Designing a nanobody against barstar

A leucine on one of the target's helices lies at the center of this site, with a phenylalanine on one side and a loop bearing proline and isoleucine on the other. The target is barstar, a bacterial inhibitor of barnase, and our binder is a nanobody of 116 residues. Every structure here is computed, and whether an edit helps or harms binding is a prediction that no measurement has confirmed.

The target's sequence is: MGLYLCVFDDGDELEGVEVGSYADFGFFRDSVTELLEGGKTGDKYPTLILHSDCDGEWTLAECERLKGELEDISAKFRDLPAIQYQSDWQRHVAHFLGLKPTCLYDSFIDVDGEPVLERLSRLCSVAIQSGQSIVFQ

The starting nanobody is: EVKLVESGGGLVQPGGSLRLSCAASGSGVLLSLMGWYRQTPGKQRDLVADINYAGDTNYGDSVKGRFTISRDNTKNTVYLQMNSLKPEDTAVYYCYGRDLRKVDYWGQGTQVTVSS

Predicted starting complex, target first:
Amino acid sequence: MGLYLCVFDDGDELEGVEVGSYADFGFFRDSVTELLEGGKTGDKYPTLILHSDCDGEWTLAECERLKGELEDISAKFRDLPAIQYQSDWQRHVAHFLGLKPTCLYDSFIDVDGEPVLERLSRLCSVAIQSGQSIVFQ
Amino acid sequence: EVKLVESGGGLVQPGGSLRLSCAASGSGVLLSLMGWYRQTPGKQRDLVADINYAGDTNYGDSVKGRFTISRDNTKNTVYLQMNSLKPEDTAVYYCYGRDLRKVDYWGQGTQVTVSS
């Protein structure tokens, strides 16, 4: 169905994020490249941008780097103008919850209507606190 | 929907200067690339200059050193400073934009005429 990212501890899910489709996540990453990297894929945020969805995880060491990348992106996106939600499911979730984007940071939402940047940062924090990786799917 | 509105075209003598402006209107769309193309009758539109959101520029060979593109991201506006104008620069100048979904937008065009 969609891209699901989670952290497990001894078989129990500690935290999980359903981002949307792989295309939705791709659009988010492409927006980072176009706006913050000048189109130079992975020049500033290699852990987020160059990580293949086929790799199956961000390791603990990668989560530490990813968290720093997400913090910088989040700060910069808060100063950028909002865009419309791009997919039908995002618009339906936003309508149901009464959401309206105020800046670029909250223009990318997950299936629960939470900003993707916030949810990924939280997932990194959980991974780091638990000594675990972030697992794709 | 996004609308691109050009201004600043007109008639100018050779060696003169003009400044074109193009404002993008429409909420909820961010243009990662903006620029200018020009067209003479019977020919394809040619790139004059473009500029990405980070400020990196690209110029057509015939305008390098004479034209300067810039953008104001807070106003969603792109500018083209045209100096040392030549009769060969006479054309309709079109504002161009591309959003994050790679959808292209075109203005209606503004006439620039360089003539004695």

Numbering runs sequentially along each chain and follows no antibody scheme. That central leucine is the target's L35, and all three binding loops of the nanobody reach it, through L30 in CDR1, Y53 in CDR2 and L100 in CDR3. Toward the edges, the binder's G28 forms a backbone hydrogen bond with the target's Q84, and its R101 lies against the target's F27 and Q86. We compare each variant with the template, meaning the best design so far, which for now is the starting nanobody.

1. We begin in CDR1 with S27G+L30N. The binder's S27 only grazes the target's Q84, while L30 rests against the target's L35, P81 and I83. The pair is predicted to be strongly deleterious, so the template stays. The model finds no reliable placement for the variant, leaving no new contacts to inspect. A polar amide is plausibly a poor substitute for leucine among nonpolar neighbors, but the glycine may also loosen the loop, and we cannot separate the two effects.

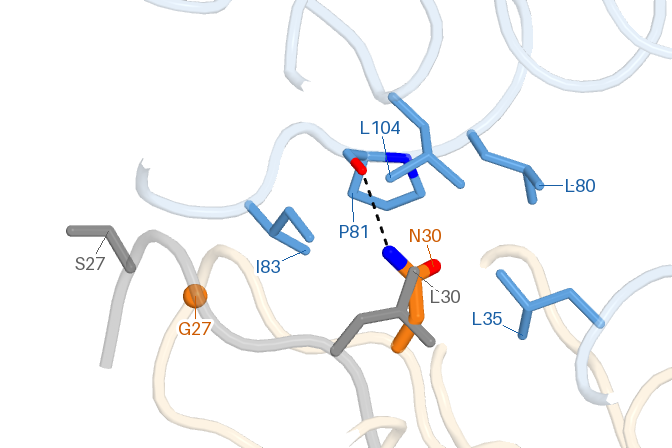
L30N, from S27G+L30N, is shown near the target's L35, P81 and I83, with the old side chain in gray, the new one in orange and target residues in blue. Each close-up shows one of several predicted models, with close polar atoms joined by dashes; the text goes by what most predictions agree on, which may be fewer bonds.

2. In CDR2, D56L replaces an aspartate that brushes the target's G38. This edit is predicted to be neutral, and we keep the aspartate. The leucine merely skims the target's G38 and G39, which have no side chains for it to nestle against. Elsewhere, the binder's G28 loses its hydrogen bond to Q84 and its R101 slips off F27, with no evident net cost.

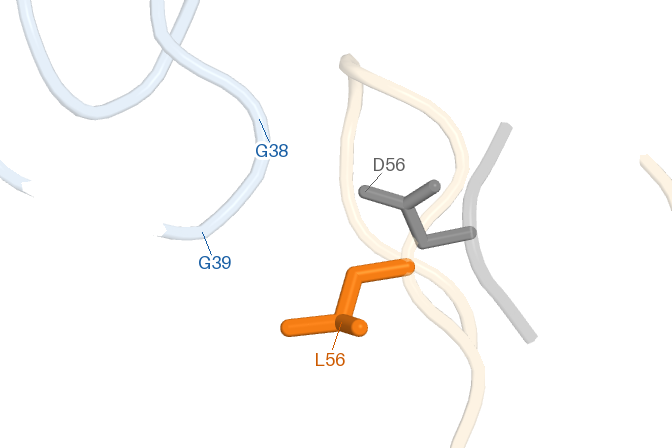
D56L is shown beside the target's G38 and G39.

3. L30F puts an aromatic ring where the binder's leucine meets the target's L35, P81 and I83. By the model, this variant is less likely to bind, and it is set aside. Phenylalanine touches the same residues, and the binder's S32 and L100 even gain contact with the target's E34, so the contacts alone do not explain the loss. Perhaps a broad, rigid ring fits this space less comfortably than an aliphatic chain.

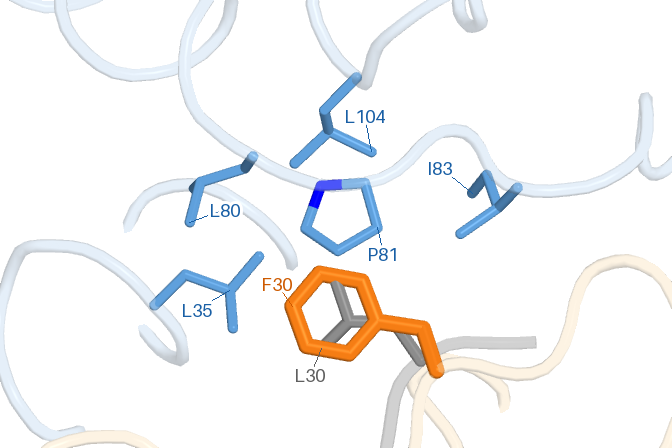
L30F is shown among the target's L35, L80, P81, I83 and L104.

4. A54G removes a methyl group in CDR2 that makes only glancing contact with the target's G38. The prediction is neutral, and the template is unchanged. Glycine has no persistent contact with the target, which suggests that the alanine was contributing little.

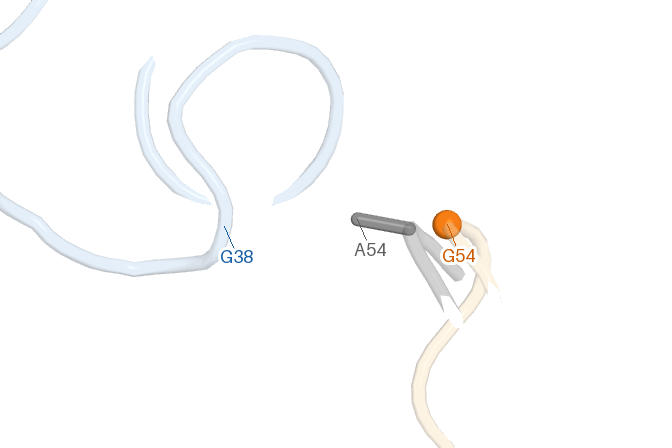
A54G is shown next to the target's G38.

5. Now take G28L+L33T, both in CDR1. The binder's G28 meets the target only through its backbone hydrogen bond with Q84, and L33 has no lasting contact. Together the edits are predicted to be beneficial, and this variant becomes the template. L28 preserves the hydrogen bond and lays its side chain along the target's A82, I83 and Q84, while T33 stays clear of the interface. Covering more of that loop with a nonpolar group is a reasonable explanation, but the threonine could be influencing the shape of CDR1, so the credit belongs to the pair.

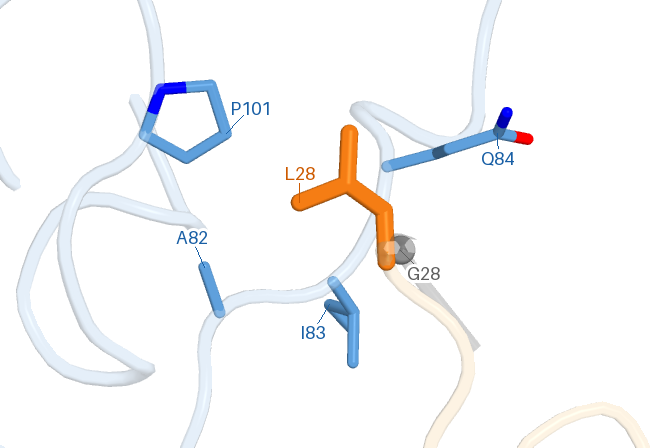
G28L, from G28L+L33T, is shown with the target's A82, I83, Q84 and P101.

6. S32A takes the hydroxyl from a CDR1 serine that lightly touches the target's E34 and L35. The model finds the variant about as likely to bind as the template, so serine remains. Alanine keeps only a faint contact with L35. The hydroxyl apparently does little at this edge of the interface.

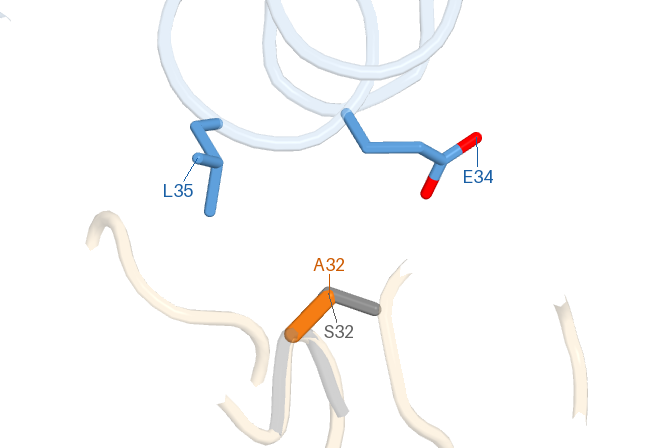
S32A is shown near the target's E34 and L35.

7. Moving to CDR3, we have L100R. In the current template, the binder's L100 sits against the target's F27, S31, L35 and I83. This variant is far less likely to bind, by the model, and we retain the leucine. No dependable structure of the complex emerges. The likely trouble is that arginine brings a long, charged side chain into a largely nonpolar hollow, where giving up its surrounding water would be costly.

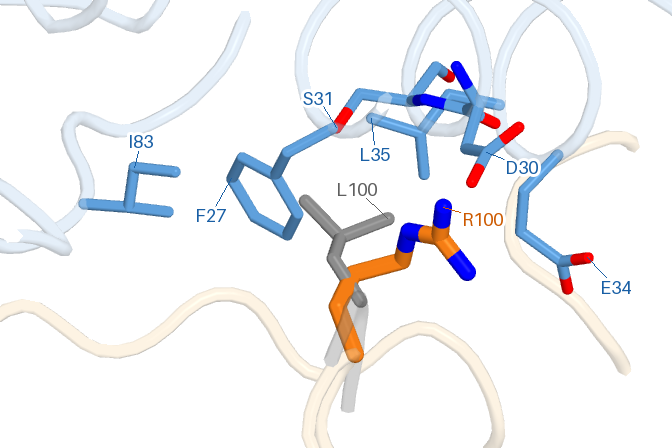
L100R is shown with the target's F27, S31, L35 and I83, and the nearby D30 and E34.

8. L28M+L100F changes two of the binder's leucines. L28 lies along the target's A82, I83 and Q84, hydrogen bonding to Q84 through the backbone, and L100 contacts F27, S31, L35 and I83. The combination is predicted to be severely deleterious and is dropped. Again the model cannot settle on a binding arrangement. Both new residues are hydrophobic, so that property alone seems insufficient. The ring may crowd the hollow, though the methionine could share the blame.

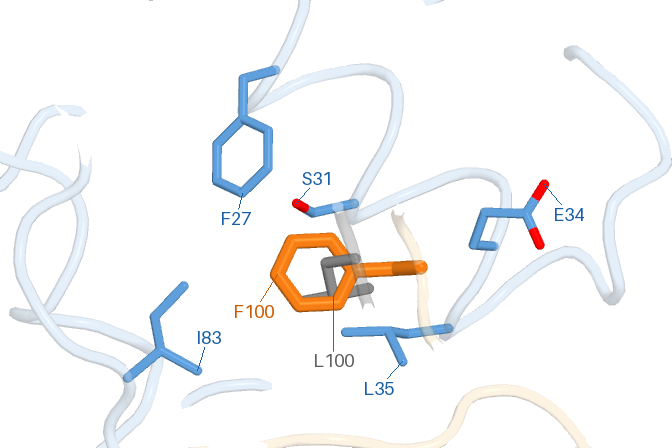
L100F, from L28M+L100F, is shown with the target's F27, S31, E34, L35 and I83.

9. L30I keeps the size of the side chain and moves its branch closer to the backbone. In this template, the binder's L30 touches the target's L35 and P81. The edit is predicted to be beneficial, and we carry it forward in a new template. Isoleucine holds those contacts and also reaches the target's I83 and L104. Because the two residues are isomers, the gain probably comes from shape, with the new branching better matched to this nonpolar cluster.

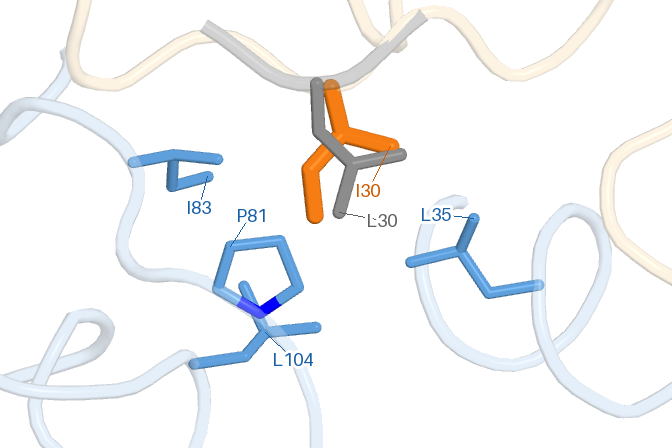
L30I is shown among the target's L35, P81, I83 and L104.

10. L100I makes the same exchange in CDR3, where the binder's leucine now contacts the target's F27, S31, E34, L35 and I83. Here the model judges the variant less likely to bind, and L100 stays. Isoleucine retains F27, L35 and I83 but falls away from S31 and E34 on the helix. Leucine, which branches farther out, seems to fill this hollow more completely. The preferred isomer depends on the surface it faces.

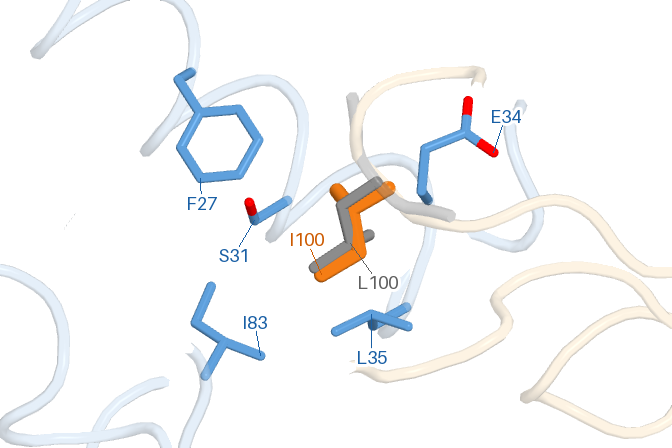
L100I is shown with the target's F27, S31, E34, L35 and I83.

11. With L28E, an acid replaces the binder's leucine that lines the target's A82, I83 and Q84. The predicted effect is deleterious, so the template stands. Glutamate keeps the backbone hydrogen bond and still touches I83 and Q84, but it loses A82, and the binder's L100 parts from I83. The target's K100 is nearby, yet no salt bridge appears. This suggests that a nonpolar side chain at position 28 adds something beyond what the backbone provides.

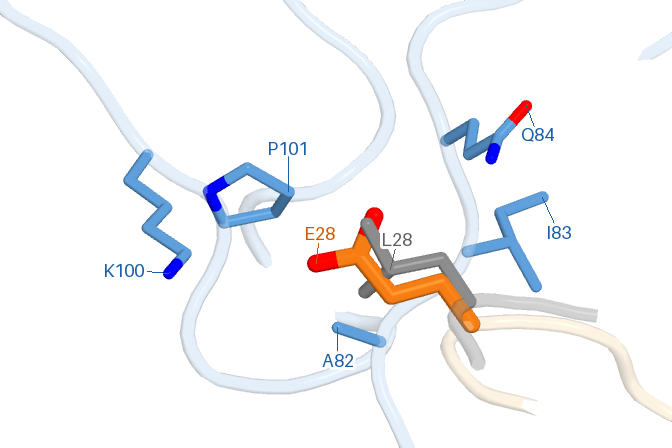
L28E is shown with the target's A82, I83, Q84, K100 and P101.

12. I30Y exchanges the binder's isoleucine, seated against the target's L35, P81, I83 and L104, for tyrosine. By the model, binding becomes less likely, and we keep I30. Tyrosine maintains those contacts and adds a hydrogen bond to the backbone of P81, while the binder's S32 comes against E34. However, the binder's Y53 loses the target's L80, and its L100 loses I83. The ring may be pushing neighboring loops out of place, at a cost the new hydrogen bond does not repay. That fits the earlier result with phenylalanine.

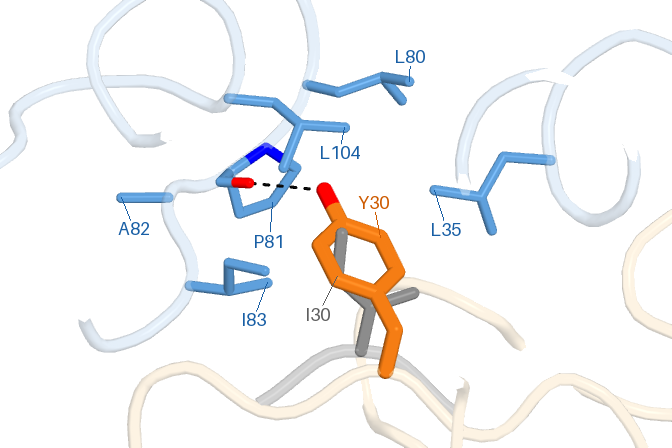
I30Y is shown with the target's L35, L80, P81, A82, I83 and L104.

13. R101M removes the charge from a CDR3 residue that leans on the target's F27 and Q86. The change is predicted to be neutral, and arginine remains in the template. Methionine lies against the same residues. What this position contributes is probably the surface of a long, flexible chain, with little dependence on the positive charge.

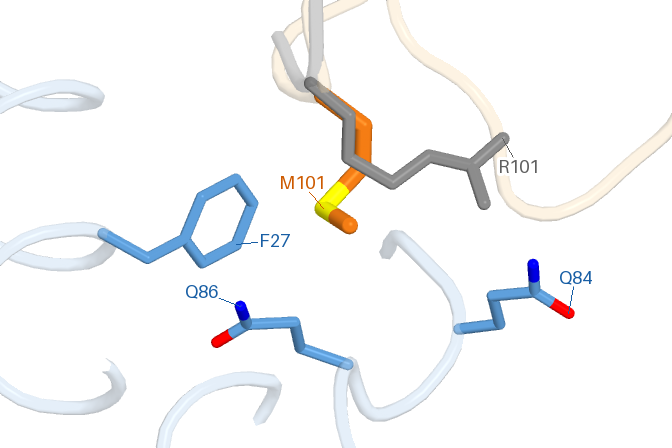
R101M is shown near the target's F27, Q84 and Q86.

14. I30M+L100V alters two binder residues that share the target's L35 and I83. I30 also touches P81 and L104, and L100 also touches F27, S31 and E34. The model rates this variant much less likely to bind, and neither edit is kept. M30 gives up P81 and L104, the shorter V100 no longer reaches I83, and L28 loses its backbone hydrogen bond with Q84. The binder's S32 does gain contact with E34. The nonpolar center appears to loosen on both sides, though we cannot say how much each edit is responsible.

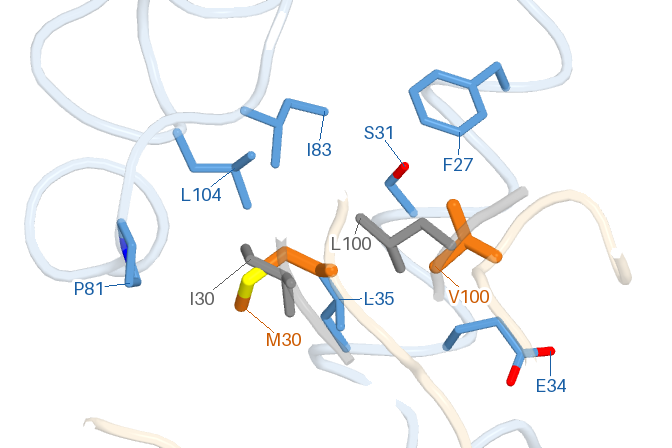
I30M+L100V is shown with the target's F27, S31, E34, L35, P81, I83 and L104.

15. S32D+N52L spans CDR1 and CDR2. The binder's S32 just brushes the target's E34 and L35, and its N52 forms a hydrogen bond with the backbone of the target's G38. A strongly deleterious effect is predicted, leaving the template as it is. The variant yields no trustworthy binding geometry, so any explanation is tentative. Aspartate would bring a negative charge close to E34, and a leucine side chain cannot make the hydrogen bond to G38. Either or both could matter.

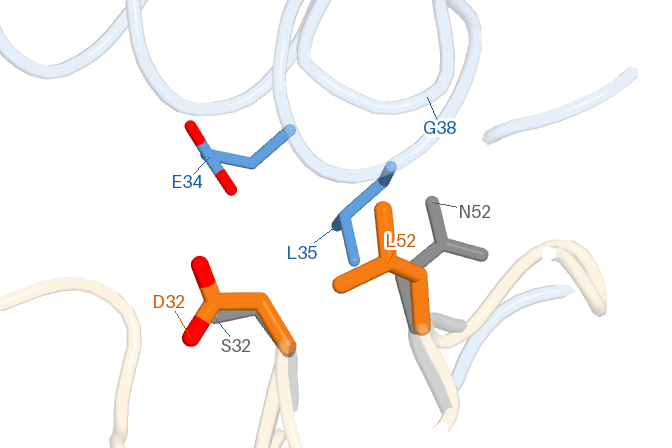
S32D+N52L is shown near the target's E34, L35 and G38, with the variant laid onto the earlier design's pose.

16. A54I enlarges a CDR2 alanine that has no consistent contact with the target in this template. The variant is more likely to bind, by the model, and takes over as the template. Isoleucine settles against the target's L36 and G38, and the binder's D56 now forms a salt bridge with the target's K40. The larger side chain probably spans a gap that alanine and glycine both left open, and it may steady CDR2 so that the charges can pair.

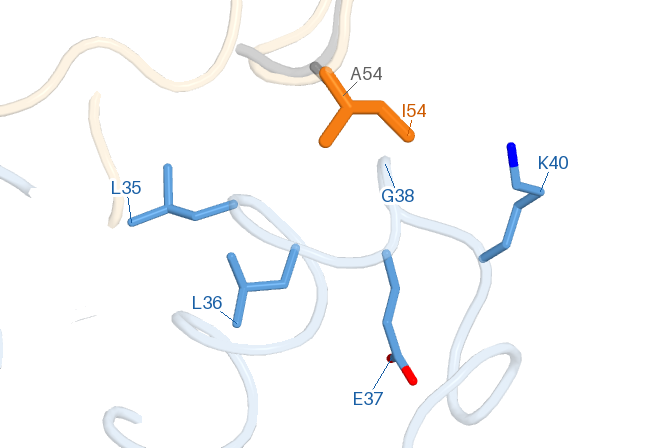
A54I is shown with the target's L35, L36, E37, G38 and K40.

17. L100Y introduces tyrosine where the binder's leucine contacts the target's F27, S31, E34, L35 and I83. The edit is predicted to be highly deleterious and is not adopted. The model offers no convincing placement of the nanobody. A bulky ring with a polar tip is probably more than this hollow can accommodate, consistent with every variant so far that has replaced L100.

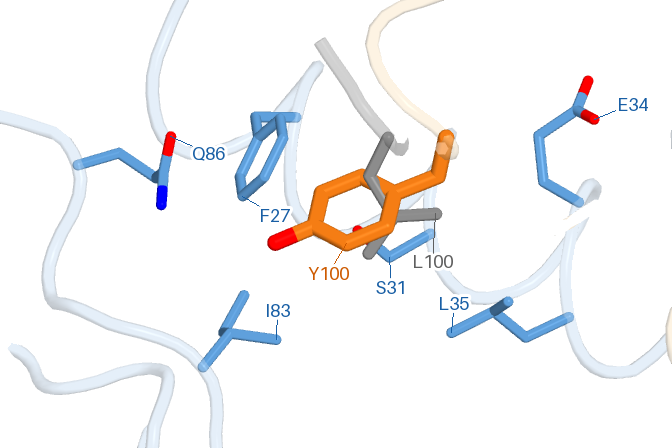
L100Y is shown with the target's F27, S31, E34, L35, I83 and Q86.

The best design overall is variant 16, which carries G28L+L30I+L33T+A54I. By the model, it is far more likely to bind than the starting nanobody, and its interface is predicted with confidence.

Its sequence is: EVKLVESGGGLVQPGGSLRLSCAASGSLVILSTMGWYRQTPGKQRDLVADINYIGDTNYGDSVKGRFTISRDNTKNTVYLQMNSLKPEDTAVYYCYGRDLRKVDYWGQGTQVTVSS

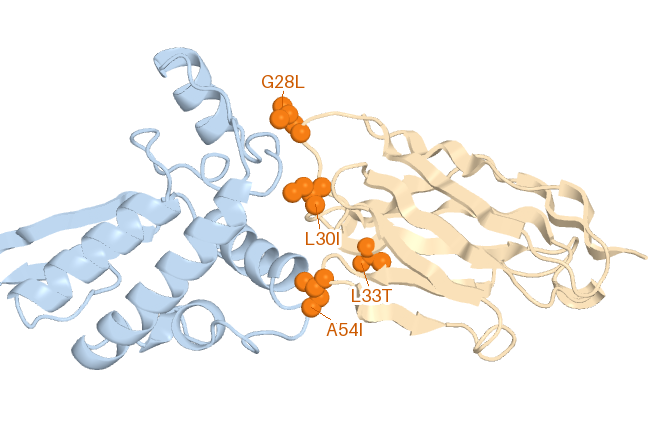
The whole final complex is shown with the target in pale blue, the binder in pale orange and the side chains that differ from the start as orange spheres.

So what does this target want from a binder? The predictions favor closely fitted aliphatic side chains around the target's L35. Binder positions 30 and 100 carry that center, with isoleucine at 30 facing L35, P81, I83 and L104, and leucine at 100 filling the hollow among F27, S31, E34, L35 and I83. On the flanks, they favor leucine at 28, along the target's A82 to Q84, and isoleucine at 54, against L36 and G38.

The favored design also keeps Y53 on the target's L35 and L80, though that tyrosine was never varied. Its polar links run from the backbone of L28 to Q84, from N52 to the backbone of G38, and from D56 to K40, but their individual worth is not established. Position 101 appears to accept either arginine or methionine, and position 32 either serine or alanine.

The predictions argue against aromatic rings at 30, against arginine, tyrosine or even isoleucine at 100, and against glutamate at 28. Methionine at 28 or 30, asparagine at 30, phenylalanine or valine at 100, and the edits S27G, S32D and N52L deserve caution, although each was seen only in combination. Above all, the predictions favor added contacts that leave the fit around the target's L35 intact.